User: How does this 64-residue minibinder sit on its target, an ECF-subfamily RNA polymerase sigma-70 factor from Pseudonocardiaceae?

Target: MTLDNELATRARRGEPDAAAQLLARIRPGVLRYCWAHLGSLGRGDVSPDDVAQDVCLAVFEALPRYQDRGLPFTAFVYRIAANKVADAHRAPALRTVETIPERADERWSPEDKAVHADLSRRLLPLLDDLTESQREIIVLRVAAGLSAEEVGAVIGKTPAAVRMAQARALARLREWVRATDGVIV

Starting binder: PSYNSYILYLFIKELLSQVYFLTYLEESGLSPEELLEAQERFFERVVEESRREVYRRTGLRPRR

Structure prediction before any mutation:
Amino acid sequence: MTLDNELATRARRGEPDAAAQLLARIRPGVLRYCWAHLGSLGRGDVSPDDVAQDVCLAVFEALPRYQDRGLPFTAFVYRIAANKVADAHRAPALRTVETIPERADERWSPEDKAVHADLSRRLLPLLDDLTESQREIIVLRVAAGLSAEEVGAVIGKTPAAVRMAQARALARLREWVRATDGVIV
Amino acid sequence: PSYNSYILYLFIKELLSQVYFLTYLEESGLSPEELLEAQERFFERVVEESRREVYRRTGLRPRR
């Protein structure tokens, strides 16, 4: 039994310290997941931070009704996260709101900023060529940092199928990188 | 908080690292199973290092 599963059990029983600890443990991965799916949208009315907060609130509200049926708590969390991200994707693009972005962090090196701008412009559209399943596997594995076993529990596939789908997605991205003469970081 | 666009940058950088490592492995002569195992091991190390960088920059604690 993982620490997250133990904390979820205690939180279901009404232990408030366990619920707080559990949410603190899952929040960084949920935040990375939301940014990976939503951070490229360029819309001021959709904040990945706000979506991640909505996920954490939904997990907290569902804890009393969460039942341990052998499904890892991670799968419960990221199924909720996927629903919240899908809702955010369906928001009308016609809400073009003039944004006043906060100044980006000033601790980016100039080299990292230049590389990020070039990579985002070139790579993010190619992620749209992946199937939705392949993209979800990549985001769960790379951004959220889940094991192939954990991803399999989220999406209902074996760990072997997850690794194979990940390899196929990486191979498709590799062909794009070769065709564009590679961006060297 | 202003570090969250940096999270997207790290995701993209890590993804490209995995793509470049796959390119390296294709010329290695490994069996398909050995190639997947090597990629998985590299993947897990690189993702863990990226999580530590996010924590250092943002204070968001990584999942263990």

Reply: Every structure and binding outcome here is a computed prediction, not a measurement. The binder's first helix lays Leu8, Phe11, Ile12, Leu15 and Val19 against a largely hydrophobic target surface that includes Trp35, Leu124, Val142 and Leu173. On its second helix, Glu40 forms salt bridges with target Arg141 and Arg163. Each design is compared with the parent sequence, the best binder so far.

User: What does Asn4Ser do, early in the first helix?

Reply: Predicted binding is about unchanged, so the parent sequence stays. Serine still touches target Trp35 but loses asparagine's hydrogen bond to target Asp49.

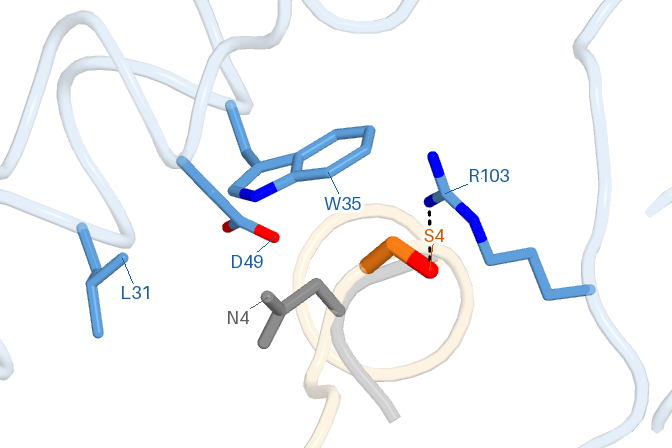
Asn4Ser beside target Trp35 and Asp49, with the old side chain gray, the new one orange and target residues blue. Only one of the repeated predictions is pictured each time, with dashes for its possible hydrogen bonds; a bond that most other predictions lack is treated as absent in the text.

User: And Ile12Leu with Val19Ile, further along?

Reply: The pair is predicted to improve binding and is carried forward. Both keep their neighbors, while Leu12 adds target Leu123 and Ile19 adds target Val177. Fuller hydrophobic packing may explain the gain, though neither substitution is isolated.

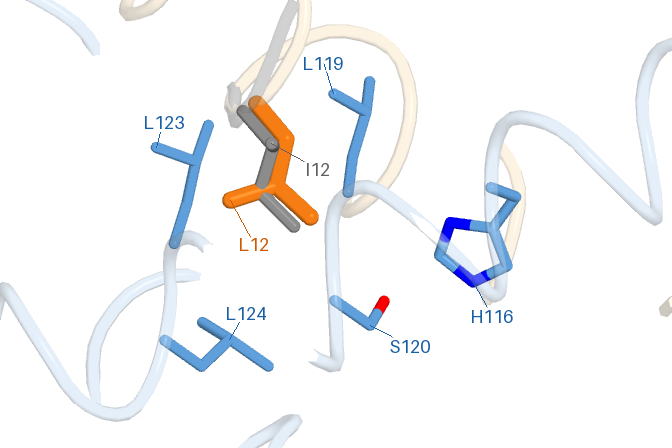
Ile12Leu among target Leu119, Ser120, Leu123 and Leu124.

User: What about Tyr3Pro with Leu22Ser?

Reply: This design is predicted to improve binding and becomes the parent sequence. Proline gives up tyrosine's contact with target Arg103 but may suit the start of a helix. Ser22 trades packing against target Leu170 and Ala171 for a hydrogen bond to target Arg174. Either could be responsible.

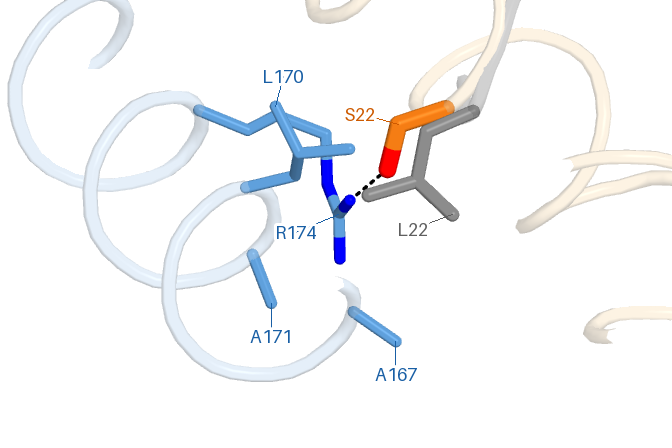
Leu22Ser near target Leu170, Ala171 and Arg174.

User: How do Ile7Val and Tyr9Asn fare in the first helix?

Reply: Modeled binding holds level, and neither is kept. Val7 still meets target Arg32 and Trp35 and adds Leu31. The smaller Asn9 retains target Trp108 and His116 but loses Val115, Leu119 and the hydrogen bond to Asp112.

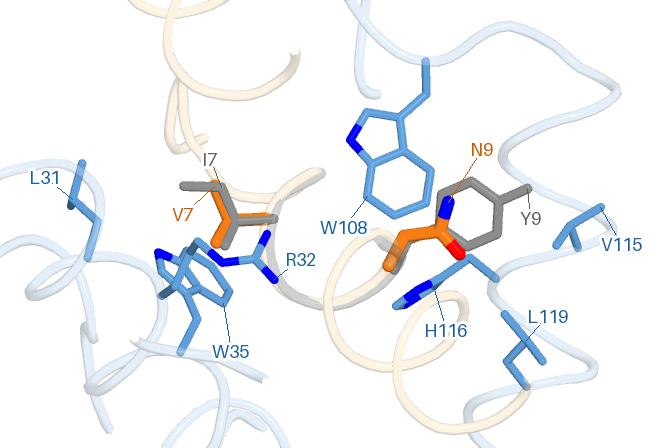
Ile7Val and Tyr9Asn with target Arg32, Trp35, Trp108 and His116.

User: What about Tyr6His, with Leu36Tyr on the second helix?

Reply: No real change in binding is predicted, so the parent sequence stands. His6 preserves ring packing against target Trp108 without tyrosine's hydrogen bond to target Asp112. Tyr36 rests against target Arg163, which leucine only grazes.

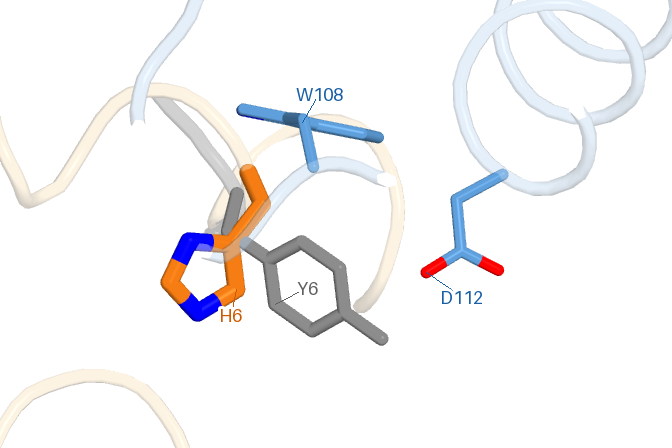
Tyr6His beside target Trp108 and Asp112.

User: And Leu35Lys alone?

Reply: It is predicted to improve binding and is kept. Neither residue at this second-helix position makes lasting contact with the target, so contacts do not explain the result. Lysine may simply suit an exposed site better.

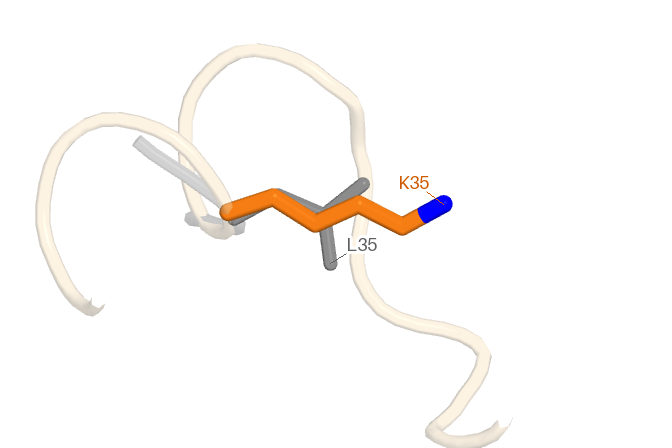
Leu35Lys, with no target residue near enough to draw.

User: What follows from Ser17Lys, Gln18Thr and Gln39Met?

Reply: Together they are predicted to improve binding, and all enter the parent sequence. Binder position 17 stays off the target, 18 still brushes target Val142 and Leu170, and 39 still lies against Leu170. Nonpolar methionine may suit that leucine better, and nearby binder Glu40 and Phe43 gain packing, but no single substitution can take the credit.

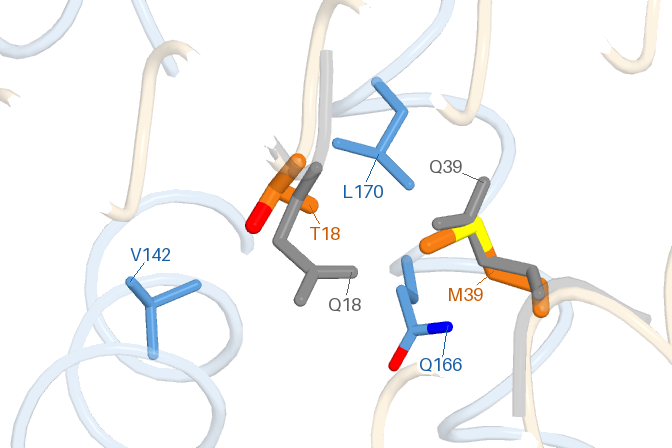
Gln39Met and Gln18Thr near target Val142, Gln166 and Leu170.

User: What about Asn4Ser with Leu25Val?

Reply: Binding is expected to stay much the same, and neither is adopted. Here serine keeps both the packing with target Trp35 and the hydrogen bond to target Asp49. Binder position 25, late in the first helix, has no stable target partner either way.

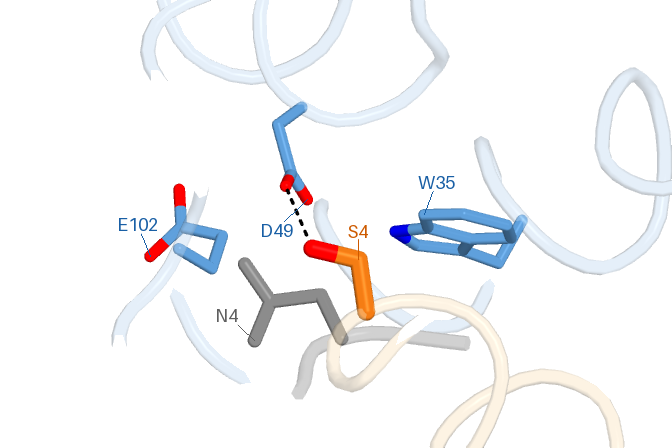
Asn4Ser with target Trp35, Asp49 and Glu102.

User: And Asn4Ser by itself on this parent sequence?

Reply: It is predicted to be neutral, so Asn4 remains. Serine again holds the same partners, although binder Pro3 loses its backbone hydrogen bond to target Arg107. Either small polar side chain seems adequate.

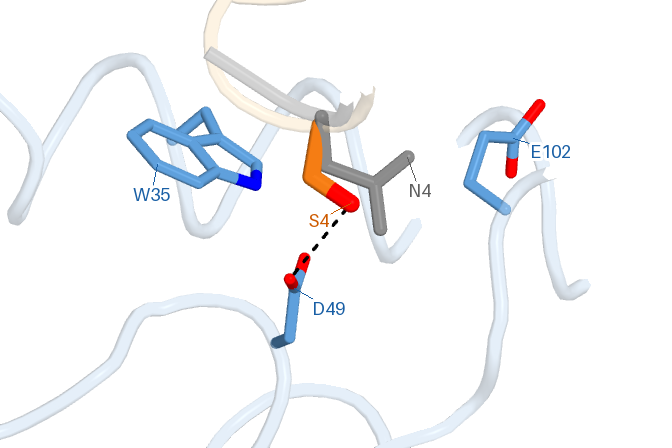
Asn4Ser alone, near target Trp35 and Asp49.

User: What do Phe43Met and Leu60Glu do?

Reply: They leave predicted binding about level and are dropped. On the second helix, Met43 keeps target Arg141 and Val142 but loses Gln166, suggesting that a ring is optional. In the binder's tail, Glu60 replaces packing against target Gln21 and Arg25 with a salt bridge to Arg25.

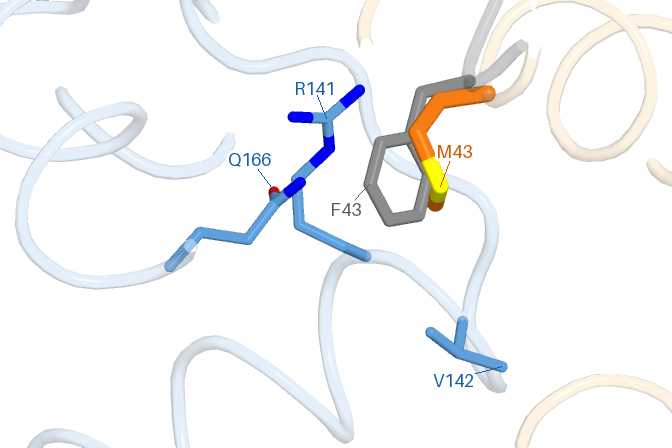
Phe43Met beside target Arg141, Val142 and Gln166.

User: How about Tyr9Phe with Tyr20Phe?

Reply: Computed binding hardly moves, and the parent sequence stays. Phe9 keeps the ring's packing but cannot form the hydroxyl's hydrogen bond to target Asp112, which therefore looks dispensable. Phe20 loses only glancing contact with target Ile184 and Val185.

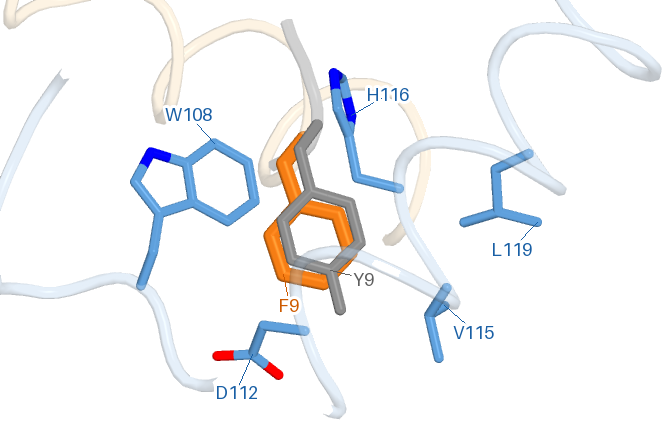
Tyr9Phe among target Trp108, Asp112, Val115, His116 and Leu119.

User: And Tyr9Phe with Phe11Tyr?

Reply: This design is predicted to bind about as well and is not retained. Phe9 behaves as before, while Tyr11 meets the same target residues as phenylalanine: Ala36, Leu127, Val142 and Ala143. That pocket apparently tolerates a hydroxyl.

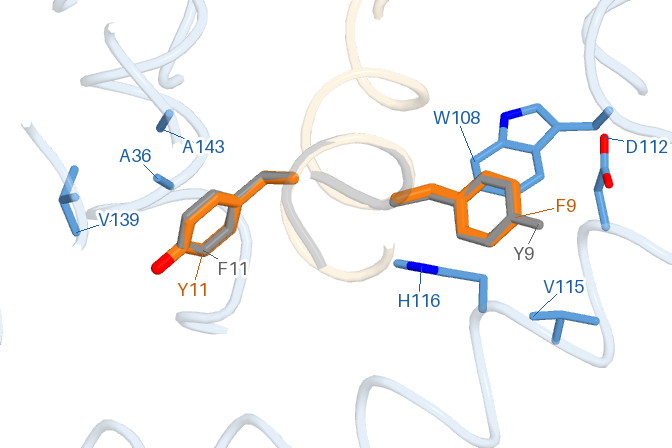
Tyr9Phe and Phe11Tyr with target Ala36, Trp108, Asp112 and Ala143.

User: What about Ser2Gln with Tyr20Ile?

Reply: The prediction is essentially unchanged binding, so neither carries forward. Just before the first helix, Gln2 exchanges serine's faint contact with target Trp35 for packing and a hydrogen bond with target Arg107. Ile20, like tyrosine, only skims target Ile184. An added hydrogen bond does not guarantee a gain.

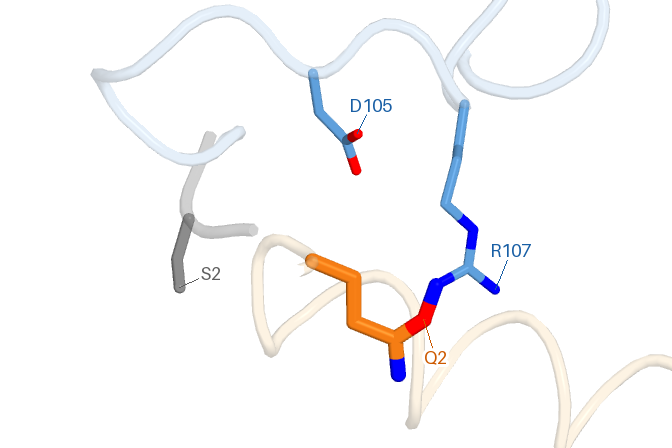
Ser2Gln near target Asp105 and Arg107, with the old binder laid onto the new pose.

User: How do Ile7Tyr, Ser22Trp and Glu40Trp fare?

Reply: They are predicted to impair binding greatly and are discarded. Tyr7 keeps isoleucine's partners. Trp22 packs against target Ala167 and Leu170 but loses the hydrogen bond to target Arg174, whose salt bridge with binder Glu26 also disappears. Trp40 forfeits glutamate's salt bridge, packing and hydrogen bond with target Arg141, Arg163 and Gln166, respectively. Losing these polar links is a plausible cause, though their effects cannot be separated.

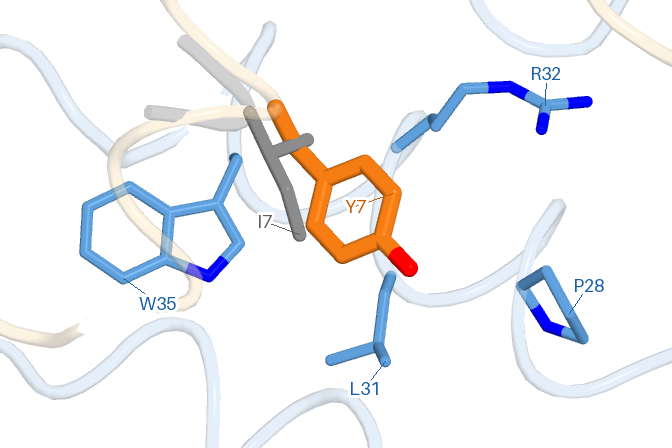
Ile7Tyr beside target Leu31, Arg32 and Trp35.

User: What about Pro3Val, Leu12Val and Leu15His?

Reply: This set is predicted to impair binding severely, so the parent sequence stands. In the parent, Pro3's backbone hydrogen-bonds to target Arg107, Leu12 nestles among target Leu119, Leu123 and Leu124, and Leu15 meets target Leu123 and Leu127. The variant cannot be placed reliably, so its contacts are unknown. A shorter valine and a polar histidine may disrupt this hydrophobic core.

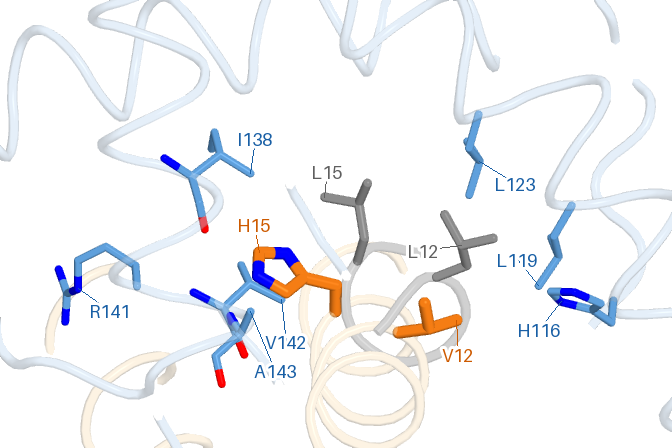
Leu12Val and Leu15His near target Leu119, Leu123 and Val142, with the variant laid onto the earlier design's pose.

User: And Pro3Ser with Leu12Ile?

Reply: Predicted binding is about the same, and neither is kept. Ser3 loses the backbone hydrogen bond to target Arg107 and makes only light contacts. Ile12 lets go of target Leu123 but holds Leu119, Ser120 and Leu124. This suggests that the earlier gains do not depend strictly on Pro3 or Leu12.

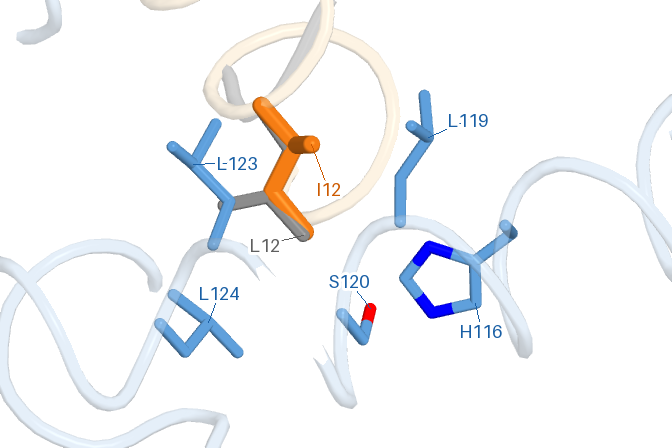
Leu12Ile among target Leu119, Ser120, Leu123 and Leu124.

User: Which design is best overall?

Reply: It combines Tyr3Pro, Ile12Leu, Ser17Lys, Gln18Thr, Val19Ile, Leu22Ser, Leu35Lys and Gln39Met. It is predicted to bind far better than the start, with a confidently modeled interface.

Final binder: PSPNSYILYLFLKELLKTIYFSTYLEESGLSPEEKLEAMERFFERVVEESRREVYRRTGLRPRR

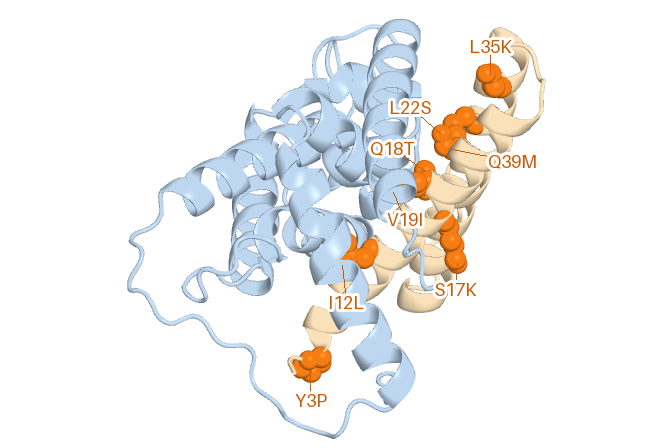
The final complex, with the target pale blue, the binder pale orange and side chains that differ from the start as orange spheres.

User: What does this target want from a binder?

Reply: The predictions favor a hydrophobic face on the first helix: an aromatic ring at 11, leucine or isoleucine at 12, and aliphatic side chains such as Leu8, Leu15 and Ile19. Nonpolar residues at binder positions 39 and 43 extend that face over target Leu170 and Val142.

Around this core, they favor polar partners for the target's arginines, with binder Ser22 and Glu26 facing Arg174 and binder Glu40 facing Arg141. Away from the interface, lysine is preferred to leucine at binder position 35, while positions 4, 6, 9 and 20 appear tolerant.

The changes to avoid, each seen only in combination, are shrinking binder position 12 while making 15 polar, and replacing the polar residues at 22 and 40 with bulky aromatics.